A nanobody against a helix-hairpin-helix domain

The surface covered by this nanobody lies toward the C-terminal end of a helix-hairpin-helix DNA-binding motif class 1 domain-containing protein from a BD1-7 clade bacterium. It is mostly helical, with a short stretch of loop at one edge, and it mixes aliphatic side chains with charged ones. All structures and outcomes here were computed, and each change in binding reflects how a model judged the predicted interface, with nothing measured.

Target sequence: MINNAFHFGRNFALFVSLMAAMLTWAGKPVNVNEADAKVLADSLDGIGLKKAEAVVKYREEHGNFKAIKDLVNVKGIGEKTLAKNAEFIQL

Starting nanobody, numbered sequentially along the chain: QVQLQESGGGLVQAGGSLRLSCAASGTITGVLSTGWYRQAPGKEREFVATIFPSGAGRYADSVKGRFTISRDNAKNTVYLQMNSLKPEDTAVYYCAVIPVSPEVPDYWGQGTQVTVSS

Predicted starting complex, target first:
């Protein structure tokens, strides 16, 4: 009698793709016509509280933003900062 | 100067699919987004979808789940895959490149007709 046991060891290896080697800043969607400065600063990369206050001041003085690109008119917000945040900016 | 060439429009039955292409040529600097707008007869031009430099897409509610925007950087081309087409999707579709600089006007294609028959 052949007594070879078939060993089907099922090692469940969950391949967890480890993305921890990339430091990713994860932006948050934010309405730039409605959010206060603290929320803006928490939501957008490269926009700290002073720049966020400038955003709020700009919209109070000039009215609501009509297009995302209009944010370059805010002091301290350049084209690079705007381009990297564009996908999170809601009007 | 940027020149945009749309293609892929045509006549399709409801429930069908089309893929629009927007090939860009010329010098492109500082792009905020590239996307698609549409204008049906007697209506205002409306936003459809856009793709950001990160590759993330944003969609109008009326097309979410049916349309997918994508980009092929090697071909300098943006695509709009349109599935589950409805007669209400009938319009001229325009490709647009939105520069980040406020001093540079937006670039628009000439449009491609999409007609969805019932």
């Amino acid at each position: 009698m052949i007594n070879n046991a078939f060993h089907f060891g099922r090692n469940f290896a969950l391949f967890v793709s480890l993305m921890a080697a990339m430091l990713t800043w994860a932006g948050k969607p934010v309405n730039v016509n409605e959010a206060d400065a603290k929320v803006l600063a928490d939501s957008l990369d490269g926009i700290g509280l002073k720049k966020a206050e400038a955003v709020v001041k700009y919209r109070e003085e000039h009215g609501n933003f009509k297009a995302i690109k209009d944010l370059v008119n805010v002091k301290g917000i350049g084209e690079k900062t705007l381009a990297k945040n564009a996908e999170f900016i809601q009007l | 100067q940027v020149q945009l060439q749309e293609s892929g429009g045509g006549l399709v039955q409801a429930g069908g699919s089309l893929r629009l292409s927007c090939a860009a040529s010329g010098t492109i600097t500082g792009v905020l987004s590239t996307g698609w707008y549409r204008q049906a007869p007697g209506k205002e031009r409306e936003f459809v979808a856009t793709i950001f430099p990160s590759g993330a897409g944003r969609y109008a509610d009326s097309v979410k789940g049916r349309f997918t925007i994508s980009r092929d950087n090697a071909k300098n081309t943006v695509y709009l895959q349109m599935n589950s087409l409805k007669p209400e999707d009938t319009a001229v579709y325009y490709c647009a490149v939105i520069p980040v600089s406020p001093e540079v006007p937006d670039y628009w294609g000439q449009g491609t007709q999409v007609t969805v028959s019932s």

In the starting model, Leu32 of CDR1 lay against the target's Ile68, Lys69, Leu82 and Ala86. CDR2 gathered around the target's Glu87, while CDR3 reached its Lys69, Val72, Glu79 and Leu82. Every edit was made in the nanobody, and each variant was compared with the baseline, the best design up to that point.

Leu32Val + Val100His made predicted binding much weaker, and the model could no longer place the nanobody with confidence. Leu32 had occupied a largely nonpolar patch, and Val100 in CDR3 had rested on the target's Glu79 and Leu82. A shorter side chain at 32 and a polar ring at 100 could each have spoiled the fit around that leucine.

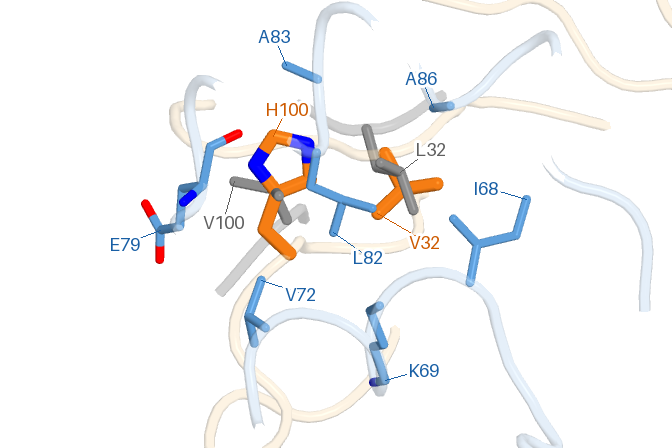
Val100His and Leu32Val are shown near the target's Ile68, Glu79 and Leu82, with old side chains in gray, new ones in orange and target residues in blue. In every panel, a dashed line is a polar contact in that particular model; the text follows the consensus of the predictions, so the two can differ.

With Ser54Arg + Arg58Lys + Pro102Asn, predicted binding was far weaker and the pose uncertain. In CDR2, Ser54 had hydrogen bonded to the target's Glu87, and Arg58 to the backbone of its Glu87 and Ile89. Lysine keeps the charge but lacks the broad guanidinium group suited to bridging backbone carbonyls. That loss cannot be separated from the added bulk at 54 or the removal of CDR3's Pro102 from the target's Val72.

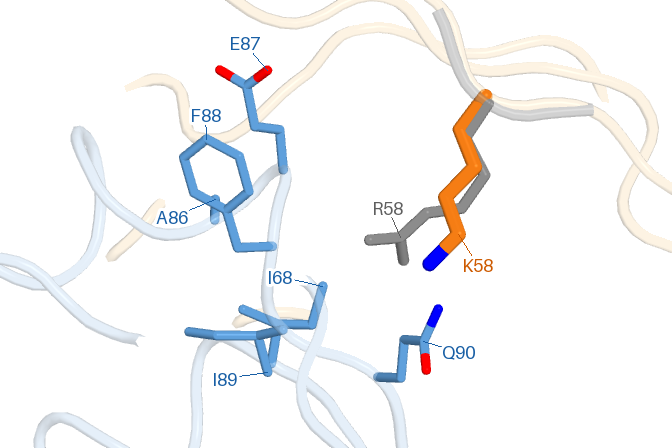
Arg58Lys is overlaid on the baseline pose beside the target's Glu87, Phe88 and Ile89.

Leu32Phe + Arg58Met + Val100Ala also gave much weaker predicted binding, with no reliable placement. Methionine cannot donate the side-chain hydrogen bonds that Arg58 had made. Phenylalanine may have crowded the patch under Leu32, and alanine offered less surface to the target's Leu82.

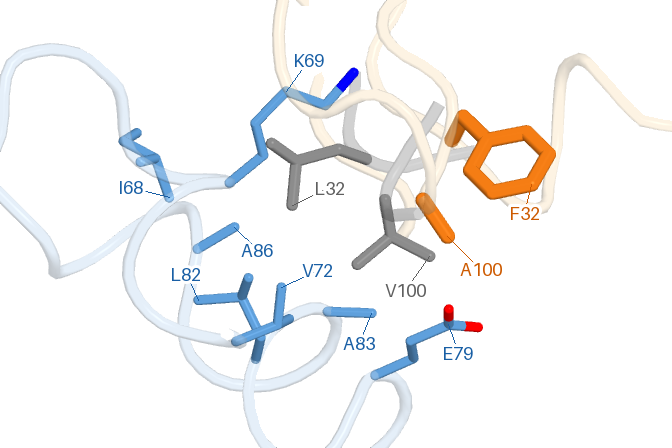
Leu32Phe and Val100Ala are overlaid on the baseline pose near the target's Ile68, Leu82 and Ala86.

For Arg58His + Val100Trp + Ser101Pro, predicted binding was much weaker and the model settled on no pose. Histidine has less reach toward the target backbone than arginine, and tryptophan is far larger than the valine it replaced. Proline removed the hydroxyl of Ser101, which had hydrogen bonded to the target's Glu79, and would also constrain CDR3.

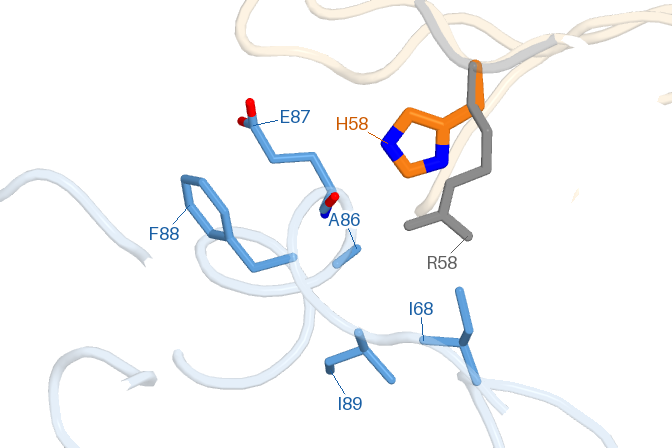
Arg58His is superimposed on the baseline pose next to the target's Glu87 and Ile89.

Predicted binding was far weaker for Phe52Arg + Pro99Gln + Ser101Asn, again without a dependable pose. Phe52 in CDR2 had packed against the target's Ala86 and Glu87. Arginine might seem a match for the glutamate, but it gives up the ring that covered the alanine. The CDR3 edits could also have mattered, since Ser101 had bonded to the target's Glu79, although Pro99 had only grazed its Lys69.

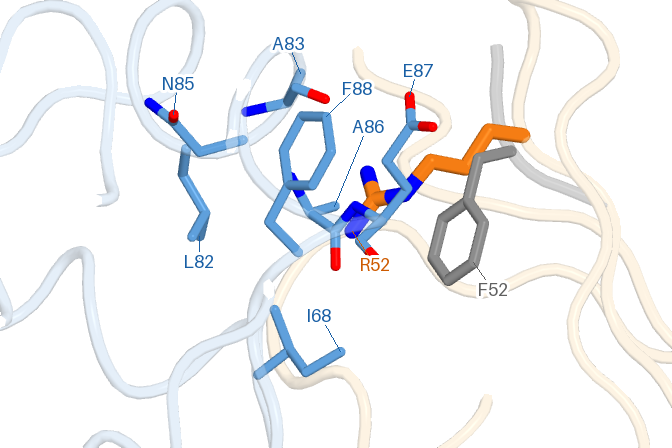
Phe52Arg is laid over the baseline pose by the target's Ala86 and Glu87.

Val100Ile + Glu103Asp left predicted binding about the same. Isoleucine kept valine's contacts with the target's Glu79 and Leu82 and extended to Ala83, while neither acid at CDR3 position 103 touched the target consistently. A slightly larger aliphatic residue was evidently tolerated at 100, but the extra contact brought no clear gain. The starting design remained the baseline.

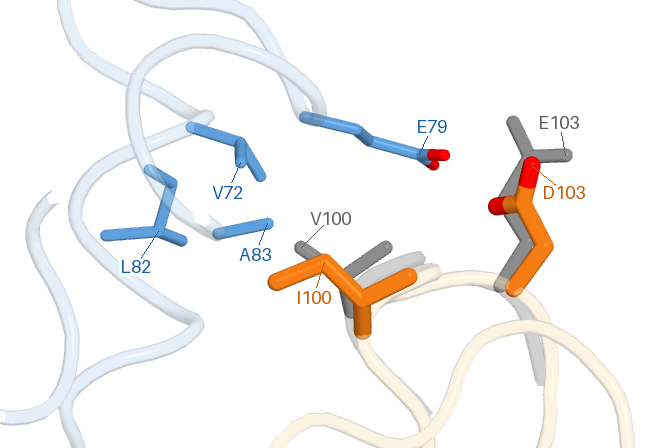
Val100Ile and Glu103Asp are shown with the target's Val72, Glu79, Leu82 and Ala83.

Phe52Ile + Pro102Val made predicted binding much weaker and left the docking unresolved. Both edits kept nonpolar side chains, so hydrophobicity alone seems insufficient at one or both sites. The flat ring against the target's Ala86 and Glu87 may have mattered, as may the rigid proline against its Val72.

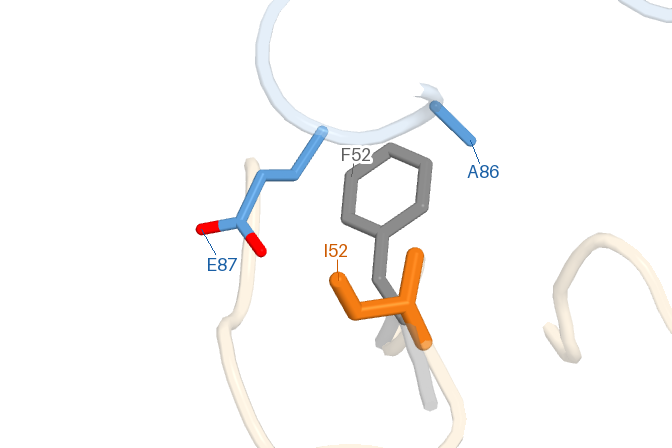
Phe52Ile is overlaid on the baseline pose opposite the target's Ala86 and Glu87.

Gly30Lys + Pro99Arg + Val100Leu made predicted binding much stronger. Gly30 in CDR1 had made no steady contact, whereas lysine packed against the target's Glu79 and formed a salt bridge with it. Leu100 covered the target's Glu79, Leu82 and Ala83, and Arg99, like the proline before it, only brushed Lys69. Elsewhere in CDR3, Pro102 traded the target's Val72 for Lys69, and the backbone of Val104 lost a hydrogen bond to that lysine.

The salt bridge is an attractive explanation, particularly as isoleucine had already reached the target's Ala83 without benefit. Still, leucine's shape or a loop freed of Pro99 could have contributed. All three edits were carried into the new baseline.

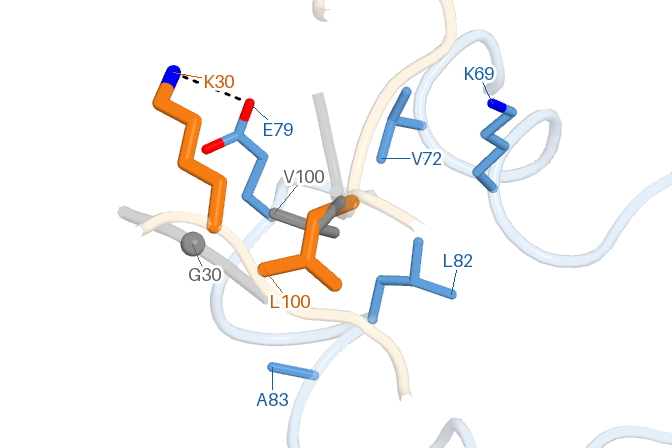
Val100Leu and Gly30Lys are shown against the target's Glu79, Leu82 and Ala83.

Leu32His + Asp106Ser gave far weaker predicted binding and no trustworthy pose. Asp106 in CDR3 had formed a salt bridge with the target's Lys69, the same residue that Leu32 packed against. Serine removed the countercharge while histidine put a polar ring on the nonpolar patch, so the variant probably undermined both ways of holding that lysine.

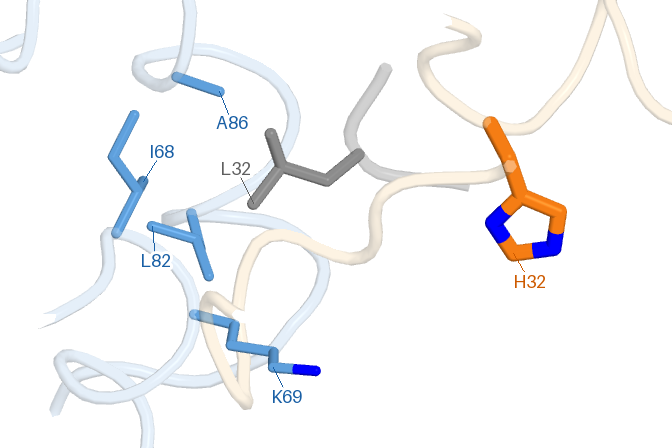
Leu32His is superimposed on the baseline pose among the target's Ile68, Lys69, Leu82 and Ala86.

With Ala56Glu + Leu100Phe, predicted binding was much weaker and the placement uncertain. Ala56 in CDR2 had sat against the target's Glu87, so a glutamate there would probably bring like charges together. Phenylalanine may also have been too bulky for the site that Leu100 filled beside the target's Leu82 and Ala83.

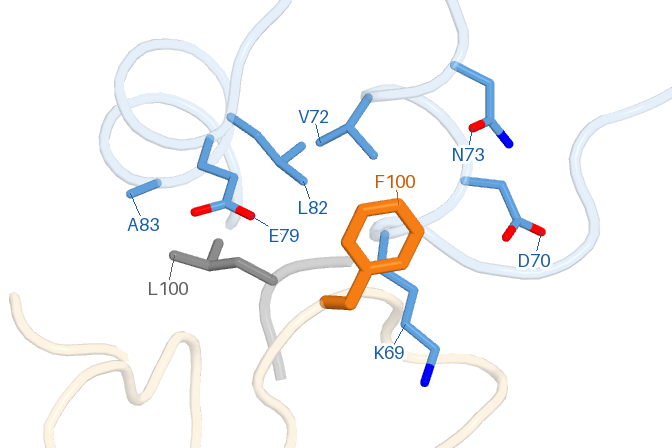
Leu100Phe is laid over the baseline pose near the target's Glu79, Leu82 and Ala83.

Predicted binding was stronger with Gly57Thr + Glu103Arg. Position 57 in CDR2 made no steady contact before or after, and Arg103 merely skimmed the target's Asn73, though Pro102 regained its packing on the target's Val72. These contacts explain little of the gain, which may have come indirectly through loop shape or charge. Both edits joined the baseline.

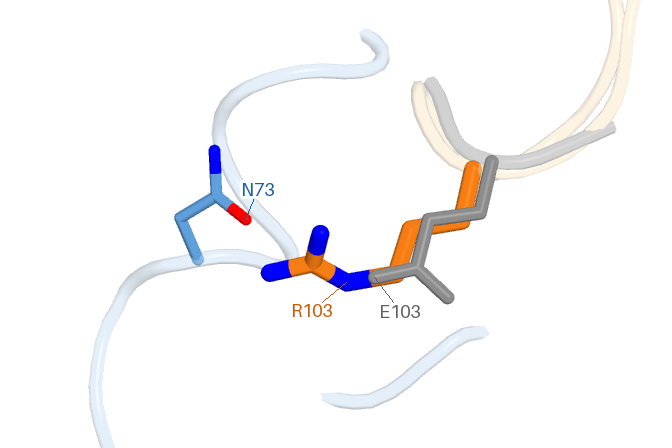
Glu103Arg is shown beside the target's Asn73.

Leu32Tyr + Pro102Tyr + Asp106Pro led to much weaker predicted binding, and no convincing complex emerged. All three original residues had contacted the target's Lys69, with Pro102 also lying on Val72. The tyrosines may have been too large for these sites, and proline could not replace the charge of Asp106.

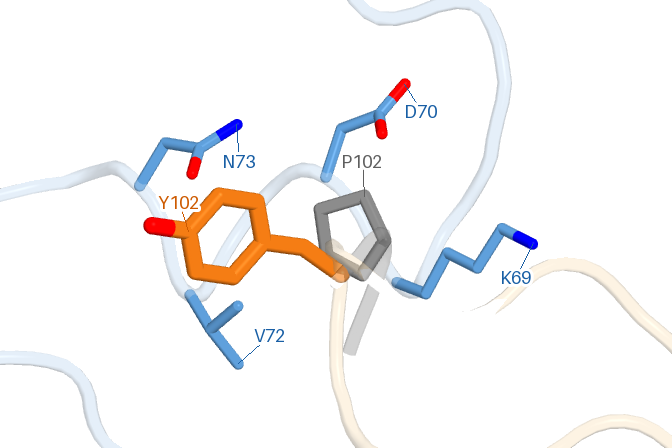
Pro102Tyr is overlaid on the baseline pose near the target's Lys69, Val72 and Asn73.

For Leu32Ile + Phe52Glu + Leu100Pro, predicted binding was far weaker, with the pose in doubt. Glutamate replaced a ring that had packed on the target's Glu87, inviting repulsion, and proline shortened the side chain facing its Leu82 and Ala83. In that company, the result says little about whether isoleucine alone could serve at 32.

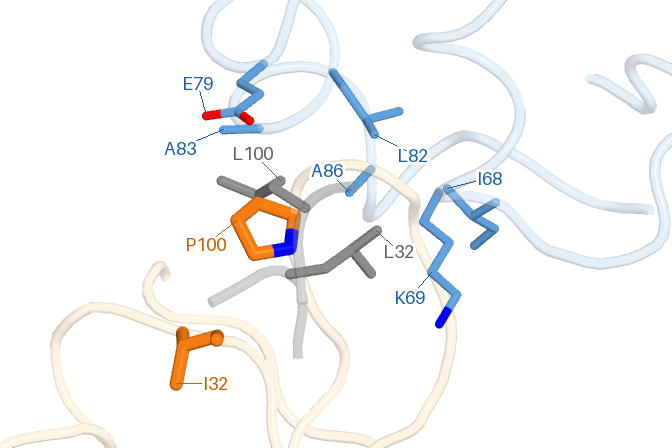
Leu100Pro and Leu32Ile are superimposed on the baseline pose around the target's Ile68, Leu82 and Ala83.

Ile98Leu + Arg99Pro + Ser101Thr made predicted binding much weaker and left no well-defined pose. In the baseline all three CDR3 residues touched the target's Lys69 only lightly, and Ser101 by now just grazed its Val72 and Glu79, so lost contacts hardly account for the result. A change in loop conformation is plausible, although Pro99 had been compatible with the starting pose.

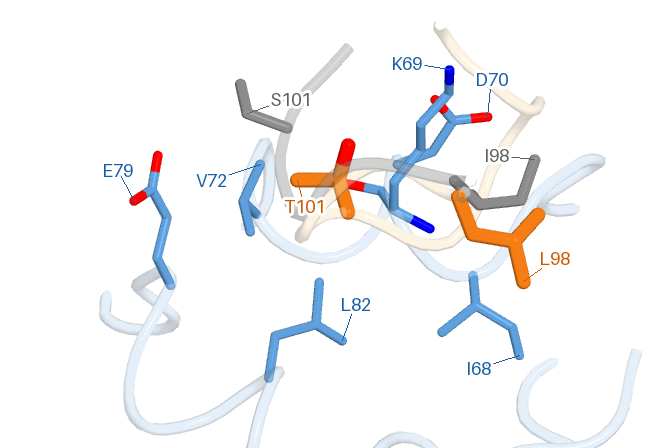
Ser101Thr and Ile98Leu are laid over the baseline pose near the target's Lys69, Val72 and Glu79.

Phe52Tyr + Ser54Thr gave weaker predicted binding. Tyrosine still packed on the target's Ala86 and Glu87, and threonine still hydrogen bonded to Glu87. The unchanged contacts do not explain the decline, though the added hydroxyl or methyl may have fitted less comfortably around the glutamate.

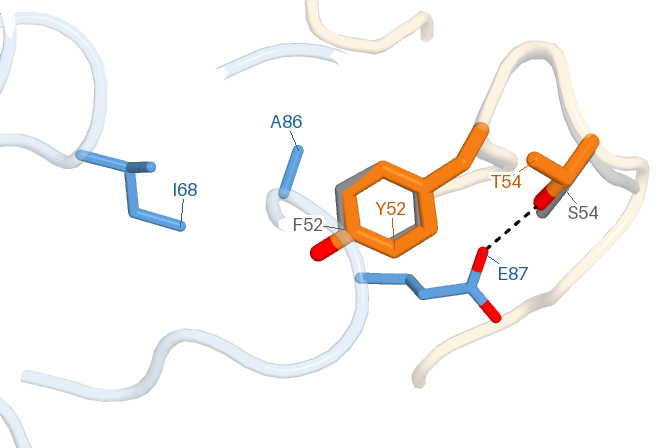
Phe52Tyr and Ser54Thr are shown with the target's Ile68, Ala86 and Glu87.

With Lys30Asn + Leu100Ile + Arg103Lys, predicted binding was much weaker. Asn30 lost the salt bridge and scarcely reached the target's Glu79. Ile100 kept that glutamate but no longer packed on Leu82 or Ala83, and Lys103 made no steady contact. Ser101 recovered its hydrogen bond to the target's Glu79, while Pro102 came off Lys69. Because isoleucine had reached the target's Leu82 and Ala83 in an earlier variant, its poorer packing here probably depended on the surrounding residues.

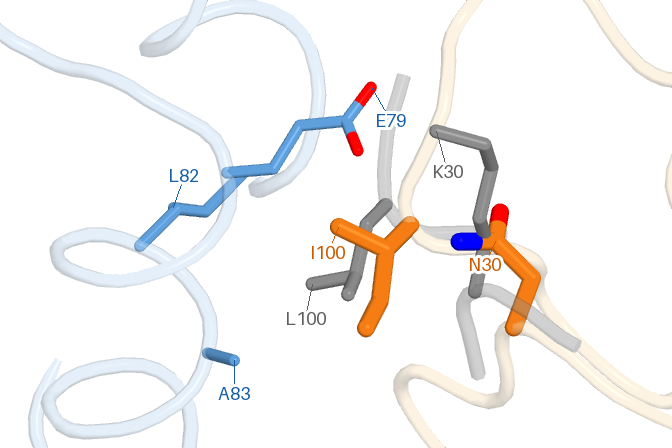
Leu100Ile and Lys30Asn are shown facing the target's Glu79, Leu82 and Ala83.

The best design overall carried Gly30Lys + Gly57Thr + Pro99Arg + Val100Leu + Glu103Arg. Its interface was modelled with confidence, and its predicted binding was much stronger than that of the starting nanobody.

Final sequence: QVQLQESGGGLVQAGGSLRLSCAASGTITKVLSTGWYRQAPGKEREFVATIFPSGATRYADSVKGRFTISRDNAKNTVYLQMNSLKPEDTAVYYCAVIRLSPRVPDYWGQGTQVTVSS

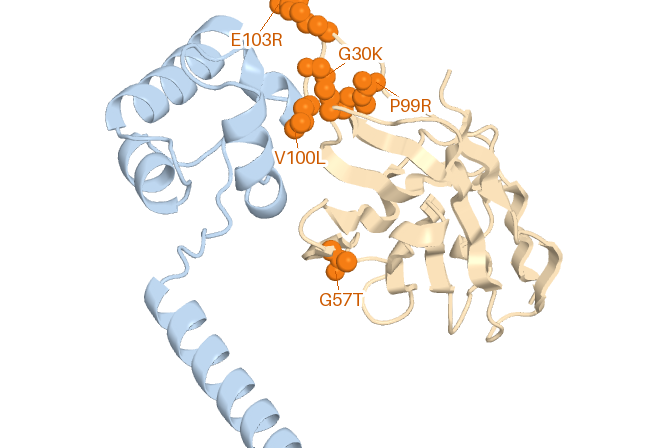
The whole final complex is shown with the target in pale blue, the nanobody in pale orange and the side chains that differ from the start as orange spheres.

For this target, the predictions favor medium-sized aliphatic side chains on the nonpolar patch, with opposite charges around it. The nanobody's Leu32 covers the target's Ile68, Lys69, Leu82 and Ala86, and its Leu100 covers Glu79, Leu82 and Ala83. A long cation at 30 pairs with the target's Glu79, and an acid at 106 with its Lys69. Around the target's Glu87, the preferred set is a plain aromatic ring at 52, a small hydroxyl at 54, a small neutral residue at 56, and an arginine at 58 to bond with the backbone. Proline suits 102, against the target's Lys69 and Val72, and Thr57, Arg99 and Arg103 are worth keeping despite having little or no contact.

The predictions argue against aromatic rings at 32 or 100, acids facing the target's Glu87, and giving up either salt bridge or the arginine at 58. Even conservative swaps deserve caution in CDR2 and along CDR3. Since every variant combined edits, these preferences are inferences from groups of changes, and none was established for a single position alone.